# Changing a nanobody against a YdhG-like protein

The target is a YdhG-like domain-containing protein from the Terrabacteria group, possibly just one domain of it.

Target sequence: MFRYNADATAYIESRVSPQREICQALRELILGNFQHMVEEYKWRYPAYYYQRRRICLIGGFKHHANIELFYGAHLKDSKGQIAGLGKHTRHIKFTSLKEIDAPYLVDLVQQSITLSQTNPRR

Starting nanobody, numbered sequentially along its chain: QVQLVESGGGLVQAGDSLRLSCAASGRTSNLKAMAWFRQAPGKEREFVAAISLSDGYTYYADSVRGRFTISKDNAKNTVNLRMNSLKSEDTAIYYCAANNMPSYEFFTRENLYLYWGQGTQVTVSS

Predicted starting complex, target first:
Amino acid sequence: MFRYNADATAYIESRVSPQREICQALRELILGNFQHMVEEYKWRYPAYYYQRRRICLIGGFKHHANIELFYGAHLKDSKGQIAGLGKHTRHIKFTSLKEIDAPYLVDLVQQSITLSQTNPRR
Amino acid sequence: QVQLVESGGGLVQAGDSLRLSCAASGRTSNLKAMAWFRQAPGKEREFVAAISLSDGYTYYADSVRGRFTISKDNAKNTVNLRMNSLKSEDTAIYYCAANNMPSYEFFTRENLYLYWGQGTQVTVSS
């Protein structure tokens, strides 16, 4: 069983479809593929930490869901789906479950973990 | 890192039965679901059947419900697909897939599966 944060669960379950399902899929991809990832509830969103360093968060909004990547500006983006103008933090938007590419996202999270271990001040 | 290997494909006649197997190896302890998808010539890959590795819950595409049975052998990390009453429209390459996602609502979504076998051909002649 995944180590779900209770507030993150309440947040996700309160979203409307399809954002609820998108957020649940993202949460399962993050926790299922990264054994030591910790789910927290920060800034009113589910947030994910690896060895006490923030990696990403997820959110469900009126017309889409996001994964926010704290190292997003520094990732090798094989599909070019990372968007935003932040110096470090970038995002990917989803409007449906079929837009989730599991191997692609797992790779971006792995890269984020690696950067967090070699550049801890970010 | 999970490797999936399918076996059991072949040429059969309509009405026959066939059993496919999918063996998982590597870091399999985190797997939560295993599924079969198939792709007929000129068609998109489609969901066939899935099973939860934690509680054995199964789900089937409408086109195969009642004819196909998915089952698991957790001791061998093997999932089987018994296909009865085969029809020509069942002709396809059958792929085994797996993921680490426990929720049943994601079983049919091929884009959520990280691990895939190379596929095994099933051909049903009239």
């Amino acid at each position: 069983m995944f180590r779900y944060n209770a507030d993150a669960t309440a947040y996700i379950e309160s979203r409307v479809s399809p954002q609820r399902e998108i957020c649940q899929a993202l949460r399962e991809l993050i926790l299922g593929n990264f054994q030591h990832m910790v789910e927290e509830y920060k800034w009113r969103y589910p947030a994910y930490y690896y060895q006490r360093r923030r990696i990403c968060l997820i959110g469900g909004f009126k017309h889409h869901a996001n994964i926010e990547l704290f190292y997003g500006a520094h990732l090798k983006d094989s599909k070019g789906q990372i968007a935003g103008l932040g110096k470090h933090t970038r995002h990917i938007k989803f409007t449906s479950l079929k837009e989730i590419d599991a191997p692609y996202l797992v790779d971006l999270v792995q890269q984020s973990i690696t950067l967090s271990q070699t550049n801890p001040r970010r | 890192q999970v490797q999936l290997v399918e076996s059991g494909g072949g040429l059969v006649q309509a009405g026959d039965s066939l059993r496919l197997s999918c063996a998982a190896s590597g870091r399999t302890s985190n797997l939560k679901a295993m599924a079969w998808f198939r792709q007929a010539p000129g068609k998109e890959r489609e969901f066939v059947a899935a099973i939860s590795l934690s509680d054995g819950y199964t789900y089937y595409a409408d086109s195969v419900r009642g004819r196909f049975t998915i089952s698991k052998d957790n001791a061998k990390n093997t999932v089987n697909l018994r296909m009865n009453s085969l029809k020509s429209e069942d002709t396809a390459i059958y792929y085994c897939a797996a993921n680490n996602m426990p929720s049943y609502e994601f079983f049919t979504r091929e884009n959520l599966y990280l691990y895939w076998g190379q596929g095994t051909q099933v051909t049903v002649s009239s």

Every structure and outcome here comes from computational prediction, not laboratory measurement.

## L114M

Leu114, in the binder's CDR3 loop, rests against the target's Ala102 and Val106. Do you think L114M pushes predicted affinity up or down?

Down, sharply. The variant has no reliable pose. Both side chains are hydrophobic, and the contacts do not explain so large a loss.

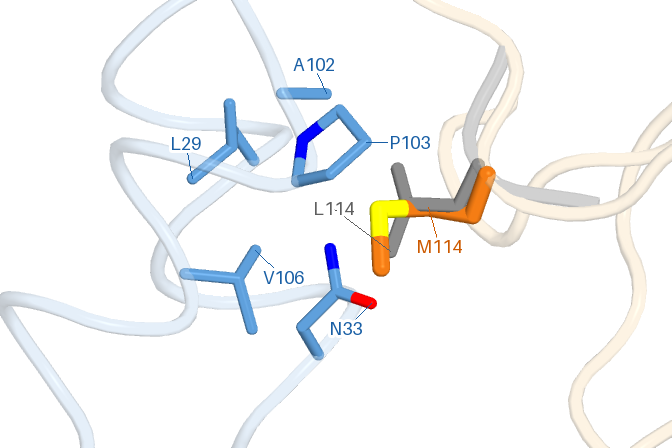
L114M near target Leu29, Asn33, Ala102, Pro103 and Val106, with the old side chain gray, the new one orange and the target's residues blue. Here and below, any dashes link polar atoms that lie close in one sampled model; the text counts only contacts that most of the models share.

## N100T and L114M

Now L114M is paired with N100T. The binder's Asn100, also in CDR3, touches target Gly32 and hydrogen-bonds to Asn33. Weaker or stronger in the prediction?

Stronger, and this becomes the current lead. Thr100 keeps the hydrogen bond and packs against both target residues, Met114 adds target Pro103 to its contacts, and binder Lys32 meets target Phe2. Threonine appears to rescue the methionine variant, perhaps through closer packing, though N100T is untested alone.

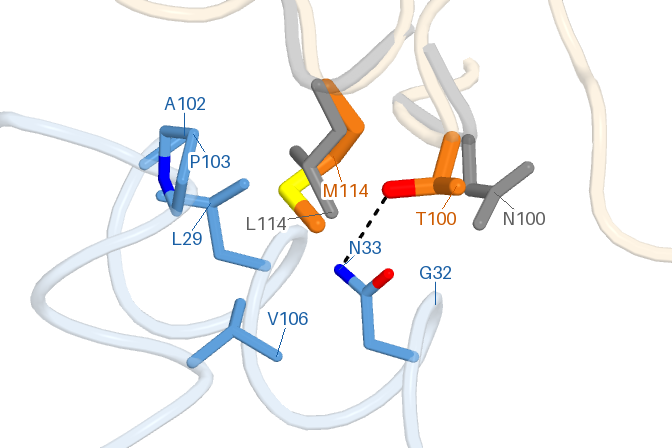
N100T and L114M near target Gly32, Asn33, Ala102, Pro103 and Val106.

## S29Q, F106R and L112Y

The binder's Ser29, in CDR1, grazes target Gln35. In CDR3, Phe106 lies against target Gln24, Ala25, Glu28 and Leu97, and Leu112 against Ile100. Can the S29Q, F106R, L112Y variant be expected to out-bind the current lead?

No, it falls far short, with no convincing placement. Putting a charge and a bulkier ring at two largely hydrophobic contacts could be responsible, but the three changes cannot be separated.

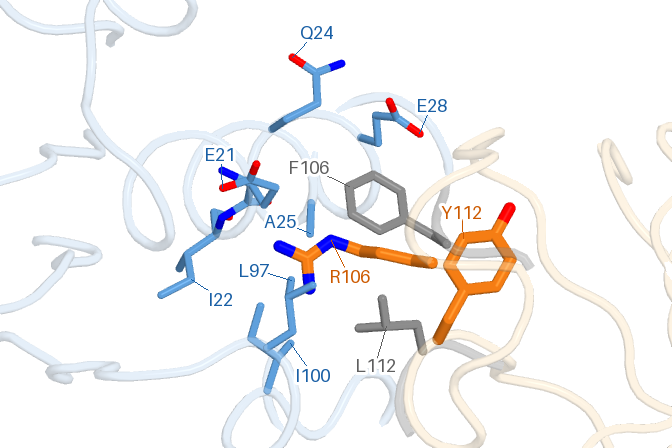
F106R and L112Y laid onto the earlier pose, near target Gln24, Ala25, Glu28, Leu97 and Ile100.

## R109M

Arg109, in the binder's CDR3, only brushes target Leu97 in the current lead. What is the predicted binding verdict on R109M?

Favorable: stronger binding, and the change is kept. Met109 settles against target Leu97 and Lys98. An uncharged side chain probably suits the leucine and the lysine's hydrocarbon stem, without bringing a second positive charge close.

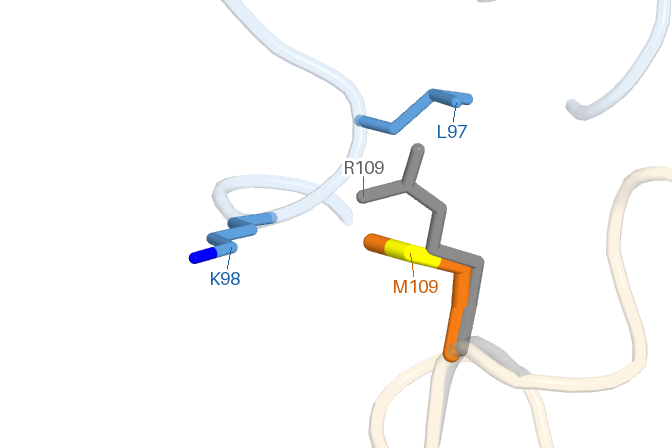
R109M beside target Leu97 and Lys98.

## P102I and S103A

In CDR3, binder Pro102 contacts target Phe2 and Glu28, while Ser103 hydrogen-bonds to Glu28 through both backbone and side chain. With P102I and S103A, would you predict a stronger or weaker binder?

Weaker. Ile102 reaches target Met1 and Phe2, and both new residues make backbone hydrogen bonds to Glu28. However, the serine's hydroxyl bond is gone, as is proline's restraint on the loop. Either loss could outweigh the new contacts.

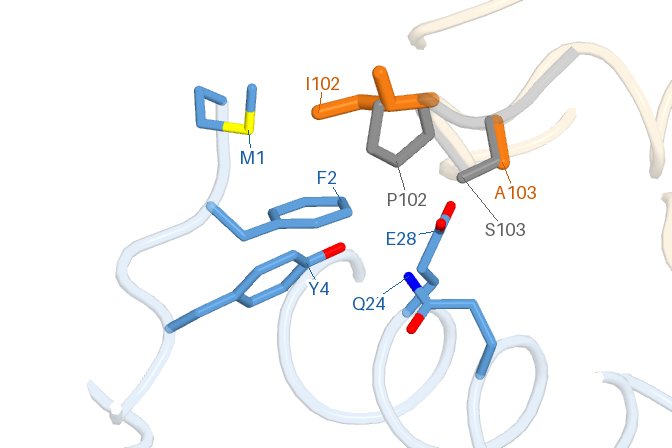
P102I and S103A near target Met1, Phe2 and Glu28.

## P102L and M114R

Binder Pro102 sits against target Phe2 and Glu28, and Met114 against Ala102, Pro103 and Val106. Would ordering P102L with M114R give you a better predicted binder?

No, a much worse one, whose position on the target is uncertain. Arginine's charge seems ill suited to three nonpolar neighbors, although losing the proline may contribute.

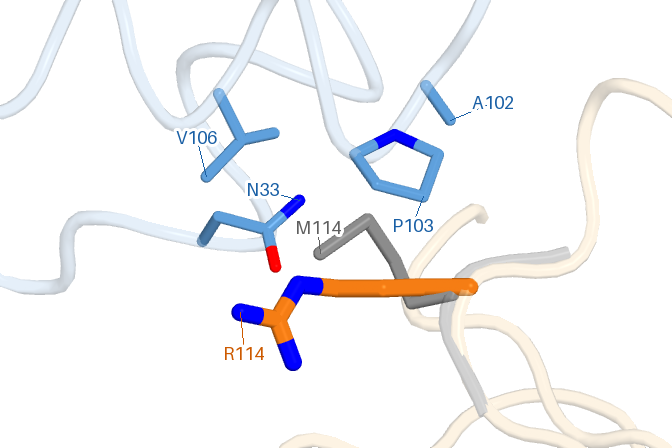
M114R laid onto the earlier pose, near target Asn33, Ala102, Pro103 and Val106.

## N30G and M114L

Asn30, in the binder's CDR1, touches and hydrogen-bonds to target Gln35. Met114 covers target Ala102, Pro103 and Val106. Which way would N30G with M114L move predicted affinity?

Down. Leu114 retains all three neighbors, whereas Gly30 makes no lasting contact. Losing the link to Gln35 is the more visible explanation, though this trial does not isolate it.

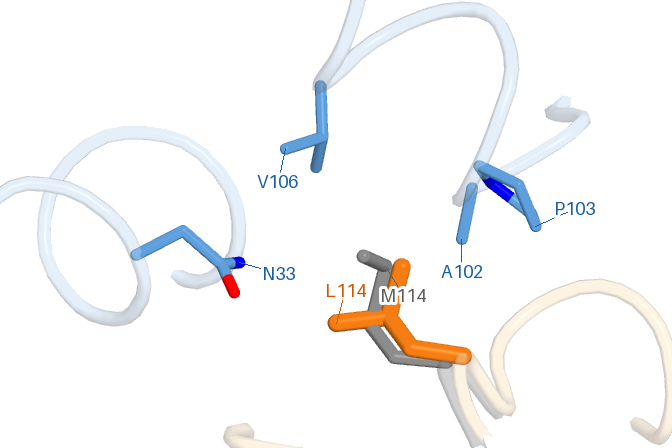
M114L near target Asn33, Ala102, Pro103 and Val106.

## N111L

Asn111, in the binder's CDR3, hydrogen-bonds to the target backbone at Leu97 and Ile100, touches Lys98, and pairs its own backbone with that of Ala102. Weaker or stronger, as modelled, with N111L?

Far weaker, and no dependable pose emerges. Leucine is similar in size but has no amide, so it probably leaves those target backbone groups without a partner.

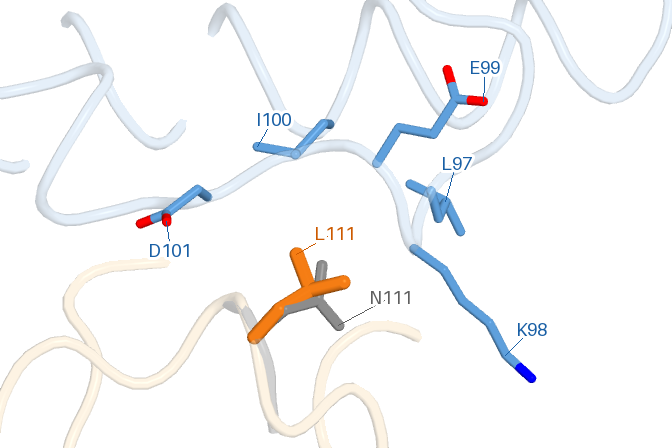
N111L laid onto the earlier pose, beside target Leu97, Lys98 and Ile100.

## T100N, T108V and M109H

Within CDR3, binder Thr100 touches target Gly32 and hydrogen-bonds to Asn33, Thr108 has no consistent contact, and Met109 lies against Leu97 and Lys98. Can T100N, T108V and M109H together beat the current lead in predicted binding?

Yes, they can, and all three carry forward. Asn100 keeps threonine's contacts and adds a hydrogen bond to the backbone of target Gly32. Val108 makes no steady contact, and His109 touches only Leu97. The extra bond may help, but no single change can take the credit. Notice that Asn100 and Met114 now coexist, which cautions against reading much into the first trial.

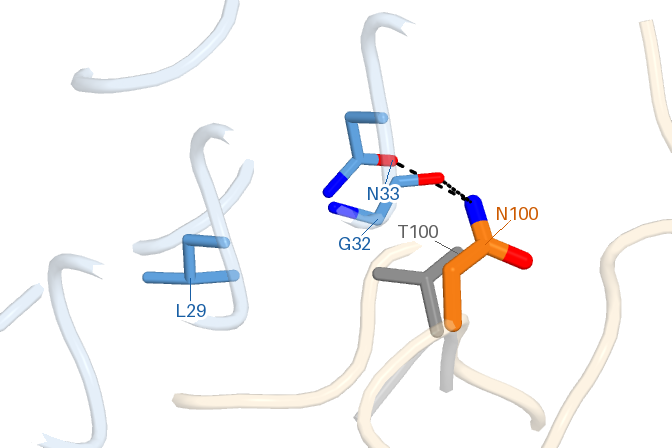
T100N beside target Leu29, Gly32 and Asn33.

## P102L and N111P

Binder Pro102 now rests on target Glu28, and Asn111 still bonds to the target backbone at Leu97, Ile100 and Ala102. What verdict do you expect on P102L with N111P?

Unfavorable: weaker predicted binding. Leu102 gains target Met1 and Phe2 and a backbone hydrogen bond to Glu28, but Pro111 keeps only the backbone bond to Ala102. The missing amide is again a likely cost, though the change at 102 may also matter.

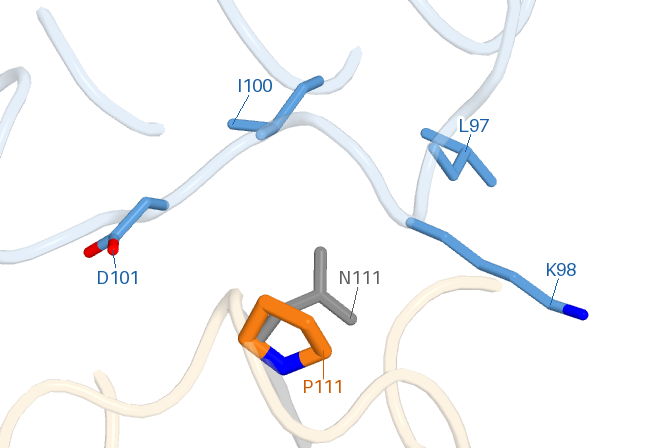
N111P near target Leu97, Lys98, Ile100 and Asp101.

## L112R

The binder's Leu112 leans on target Ile100. If L112R were made, would you call the predicted binding stronger or weaker?

Much weaker, with no trustworthy pose. This change stands alone, so the position evidently matters despite its modest contact. A charged group probably fits poorly where leucine covers a hydrophobic surface.

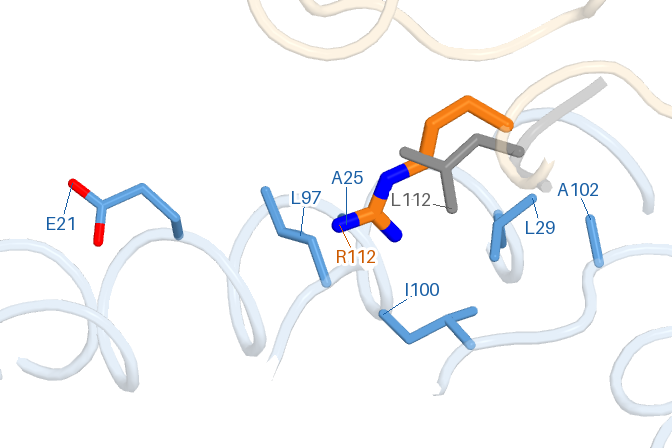
L112R laid onto the earlier pose, near target Ala25, Leu29, Leu97 and Ile100.

## F106G and M114L

Binder Phe106 spans target Gln24, Ala25, Glu28 and Leu97, while Met114 meets Ala102, Pro103 and Val106. Would ordering F106G with M114L buy you better predicted binding?

No, far worse. Gly106 has no stable contact, whereas Leu114 keeps methionine's neighbors. Binder Asn111 gains a hydrogen bond to the backbone of target Lys98, but that apparently cannot compensate for an aromatic ring bridging two helices.

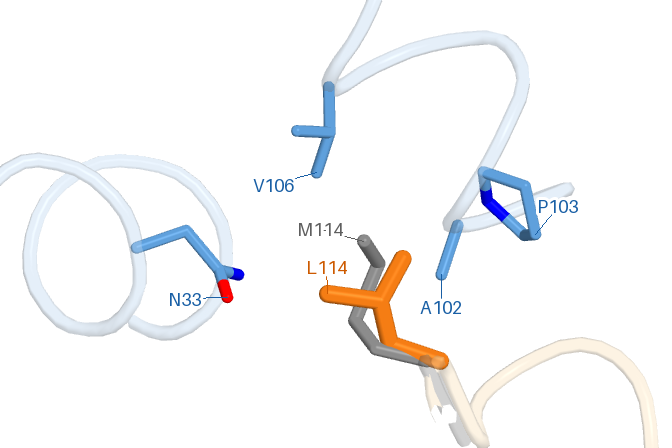
M114L beside target Asn33, Ala102, Pro103 and Val106.

## N30L, N100Y and Y113G

Binder Asn30 touches target Gln35, Asn100 hydrogen-bonds to Gly32 and Asn33, and Tyr113, in CDR3, skims Ala102 and Pro103. Do N30L, N100Y and Y113G send predicted affinity up or down?

A long way down. The nanobody adopts a different pose, with Tyr100 against target Trp43 and neither Leu30 nor Gly113 in steady contact. With the whole arrangement altered, we cannot tell which change is responsible.

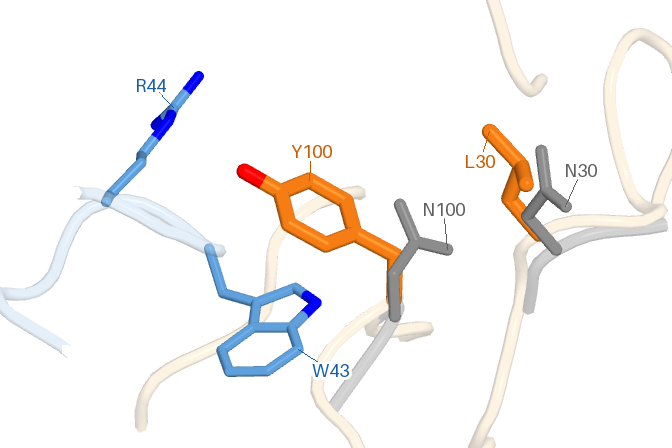
N100Y and N30L, with the old binder laid onto the new pose, near target Trp43 and Arg44.

## E105R and H109Y

Glu105, in the binder's CDR3, sits near target Glu21, another negative charge. His109 touches target Leu97. Weaker or stronger predicted binding with E105R and H109Y?

Stronger, and the pair enters the current lead. Arg105 lies along target Glu21 and forms a salt bridge with it, while Tyr109 reaches both Leu97 and Lys98. Turning repulsion into attraction and broadening the packing are both plausible gains, whose shares are unknown.

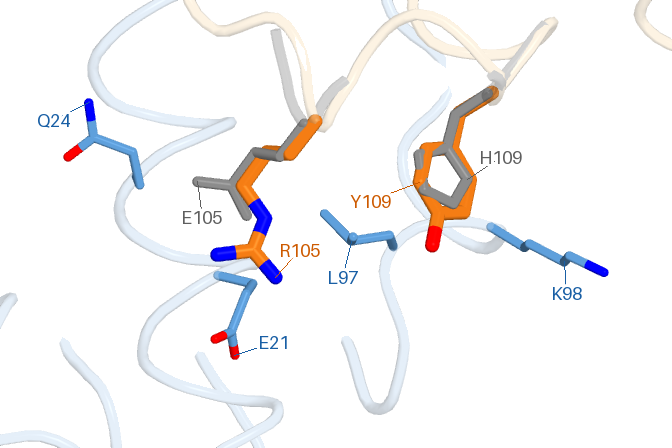
E105R and H109Y near target Glu21, Gln24, Leu97 and Lys98.

## Y113F

Binder Tyr113 makes only glancing contact with target Ala102 and Pro103. Can Y113F be expected to out-bind the current lead?

No, it roughly ties, so tyrosine stays. Phe113 brushes the same residues, suggesting that the hydroxyl contributes little.

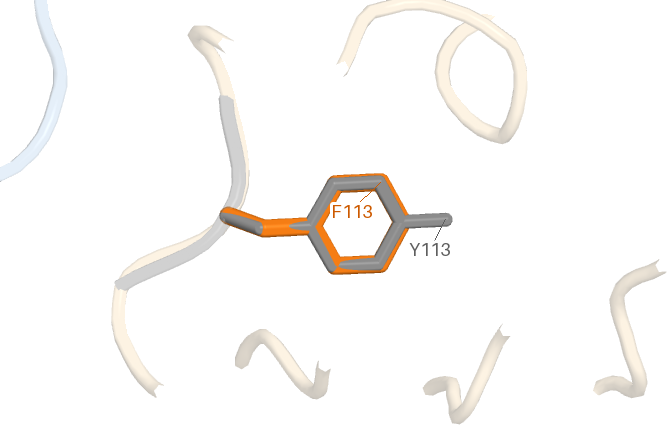
Y113F, with no target residue close enough to be drawn.

## P102F and L112A

Binder Pro102 fits against target Phe2 and Glu28, and Leu112 against Ile100. How does the prediction judge P102F with L112A?

Very unfavorably: much weaker binding and no well-defined pose. Phenylalanine may crowd or loosen the loop, and alanine may be too short to cover Ile100. Either could be enough.

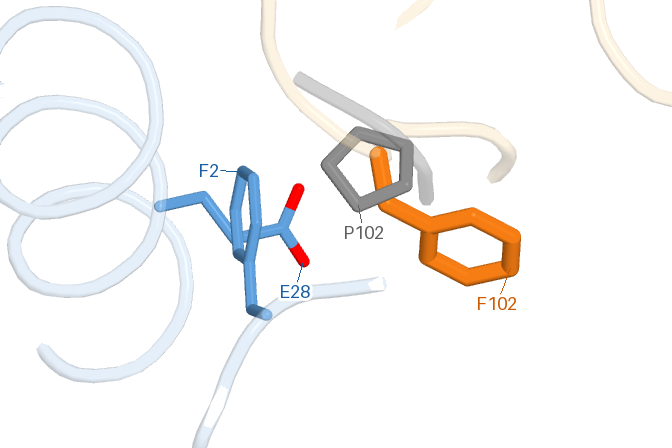
P102F laid onto the earlier pose, beside target Phe2 and Glu28.

## N100Y

Binder Asn100 currently touches target Gly32 and hydrogen-bonds to Asn33. With N100Y alone, would you predict a stronger or weaker binder?

Neither; it is comparable, and asparagine stays. Tyr100 loses the hydrogen bond but packs against both residues, and binder Met114 gains contact with target Asn33. Packing can apparently replace the bond, so tyrosine alone is unlikely to explain the earlier shift in pose.

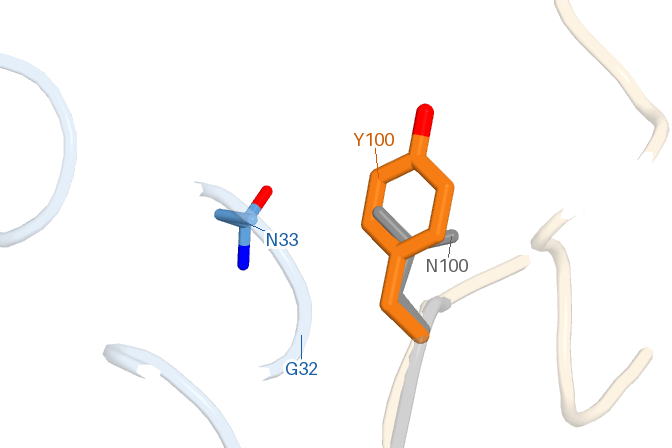
N100Y beside target Gly32 and Asn33.

## M114L

Binder Met114 still covers target Ala102, Pro103 and Val106. Would ordering M114L alone give you a better predicted binder?

No, a roughly equivalent one, and methionine stays. Leu114 keeps Ala102 and Val106 but loses Pro103. Either side chain seems adequate here, which points toward N30G and F106G as the costly changes in the earlier pairings with M114L.

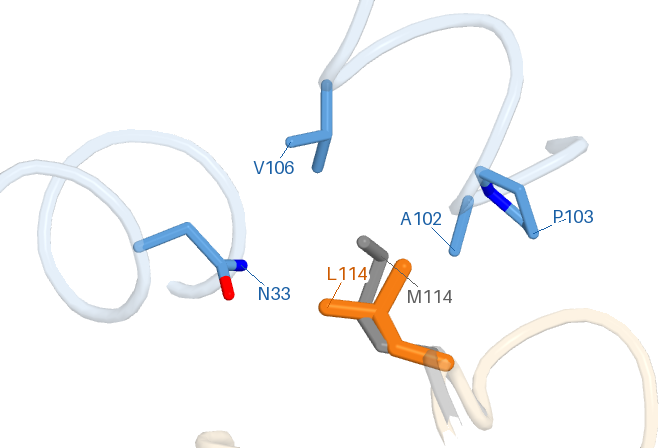
M114L next to target Asn33, Ala102, Pro103 and Val106.

## What this target wants from a binder

The best design overall comes from the E105R and H109Y trial. It differs from the start by E105R, T108V, R109Y and L114M, and its predicted binding is far better, with a confidently modelled interface.

Final sequence: QVQLVESGGGLVQAGDSLRLSCAASGRTSNLKAMAWFRQAPGKEREFVAAISLSDGYTYYADSVRGRFTISKDNAKNTVNLRMNSLKSEDTAIYYCAANNMPSYRFFVYENLYMYWGQGTQVTVSS

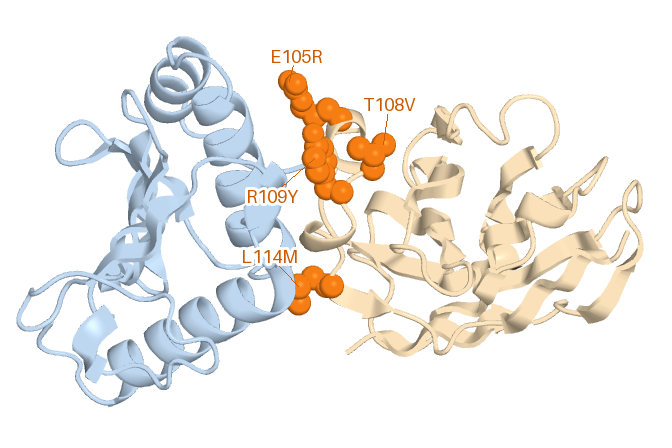
The whole final complex, with the target pale blue, the binder pale orange and side chains that differ from the start as orange spheres.

The predictions favor an interface carried by CDR3, with CDR1's Asn30 touching target Gln35. Its hydrophobic core uses binder Phe106 across target Gln24, Ala25, Glu28 and Leu97, Leu112 on target Ile100, and the untested Met101 against target Ala25, Glu28 and Leu29. They favor Asn111's amide facing the target backbone, and Pro102 with Ser103 at target Glu28, although that pair is only ever changed in combinations.

Around this core, the favored design has a positive charge at binder position 105, opposite target Glu21, and an uncharged side chain such as methionine or tyrosine at 109, against target Leu97 and Lys98. Position 114 takes methionine or leucine in the final setting, 100 accepts asparagine, threonine or tyrosine depending on context, and 113 accepts tyrosine or phenylalanine.

The predictions most clearly discourage removing the amide at 111 or putting a charge at 112. From combined changes, they also argue against arginine at 106 or 114, glycine at 30 or 106, and replacing Pro102.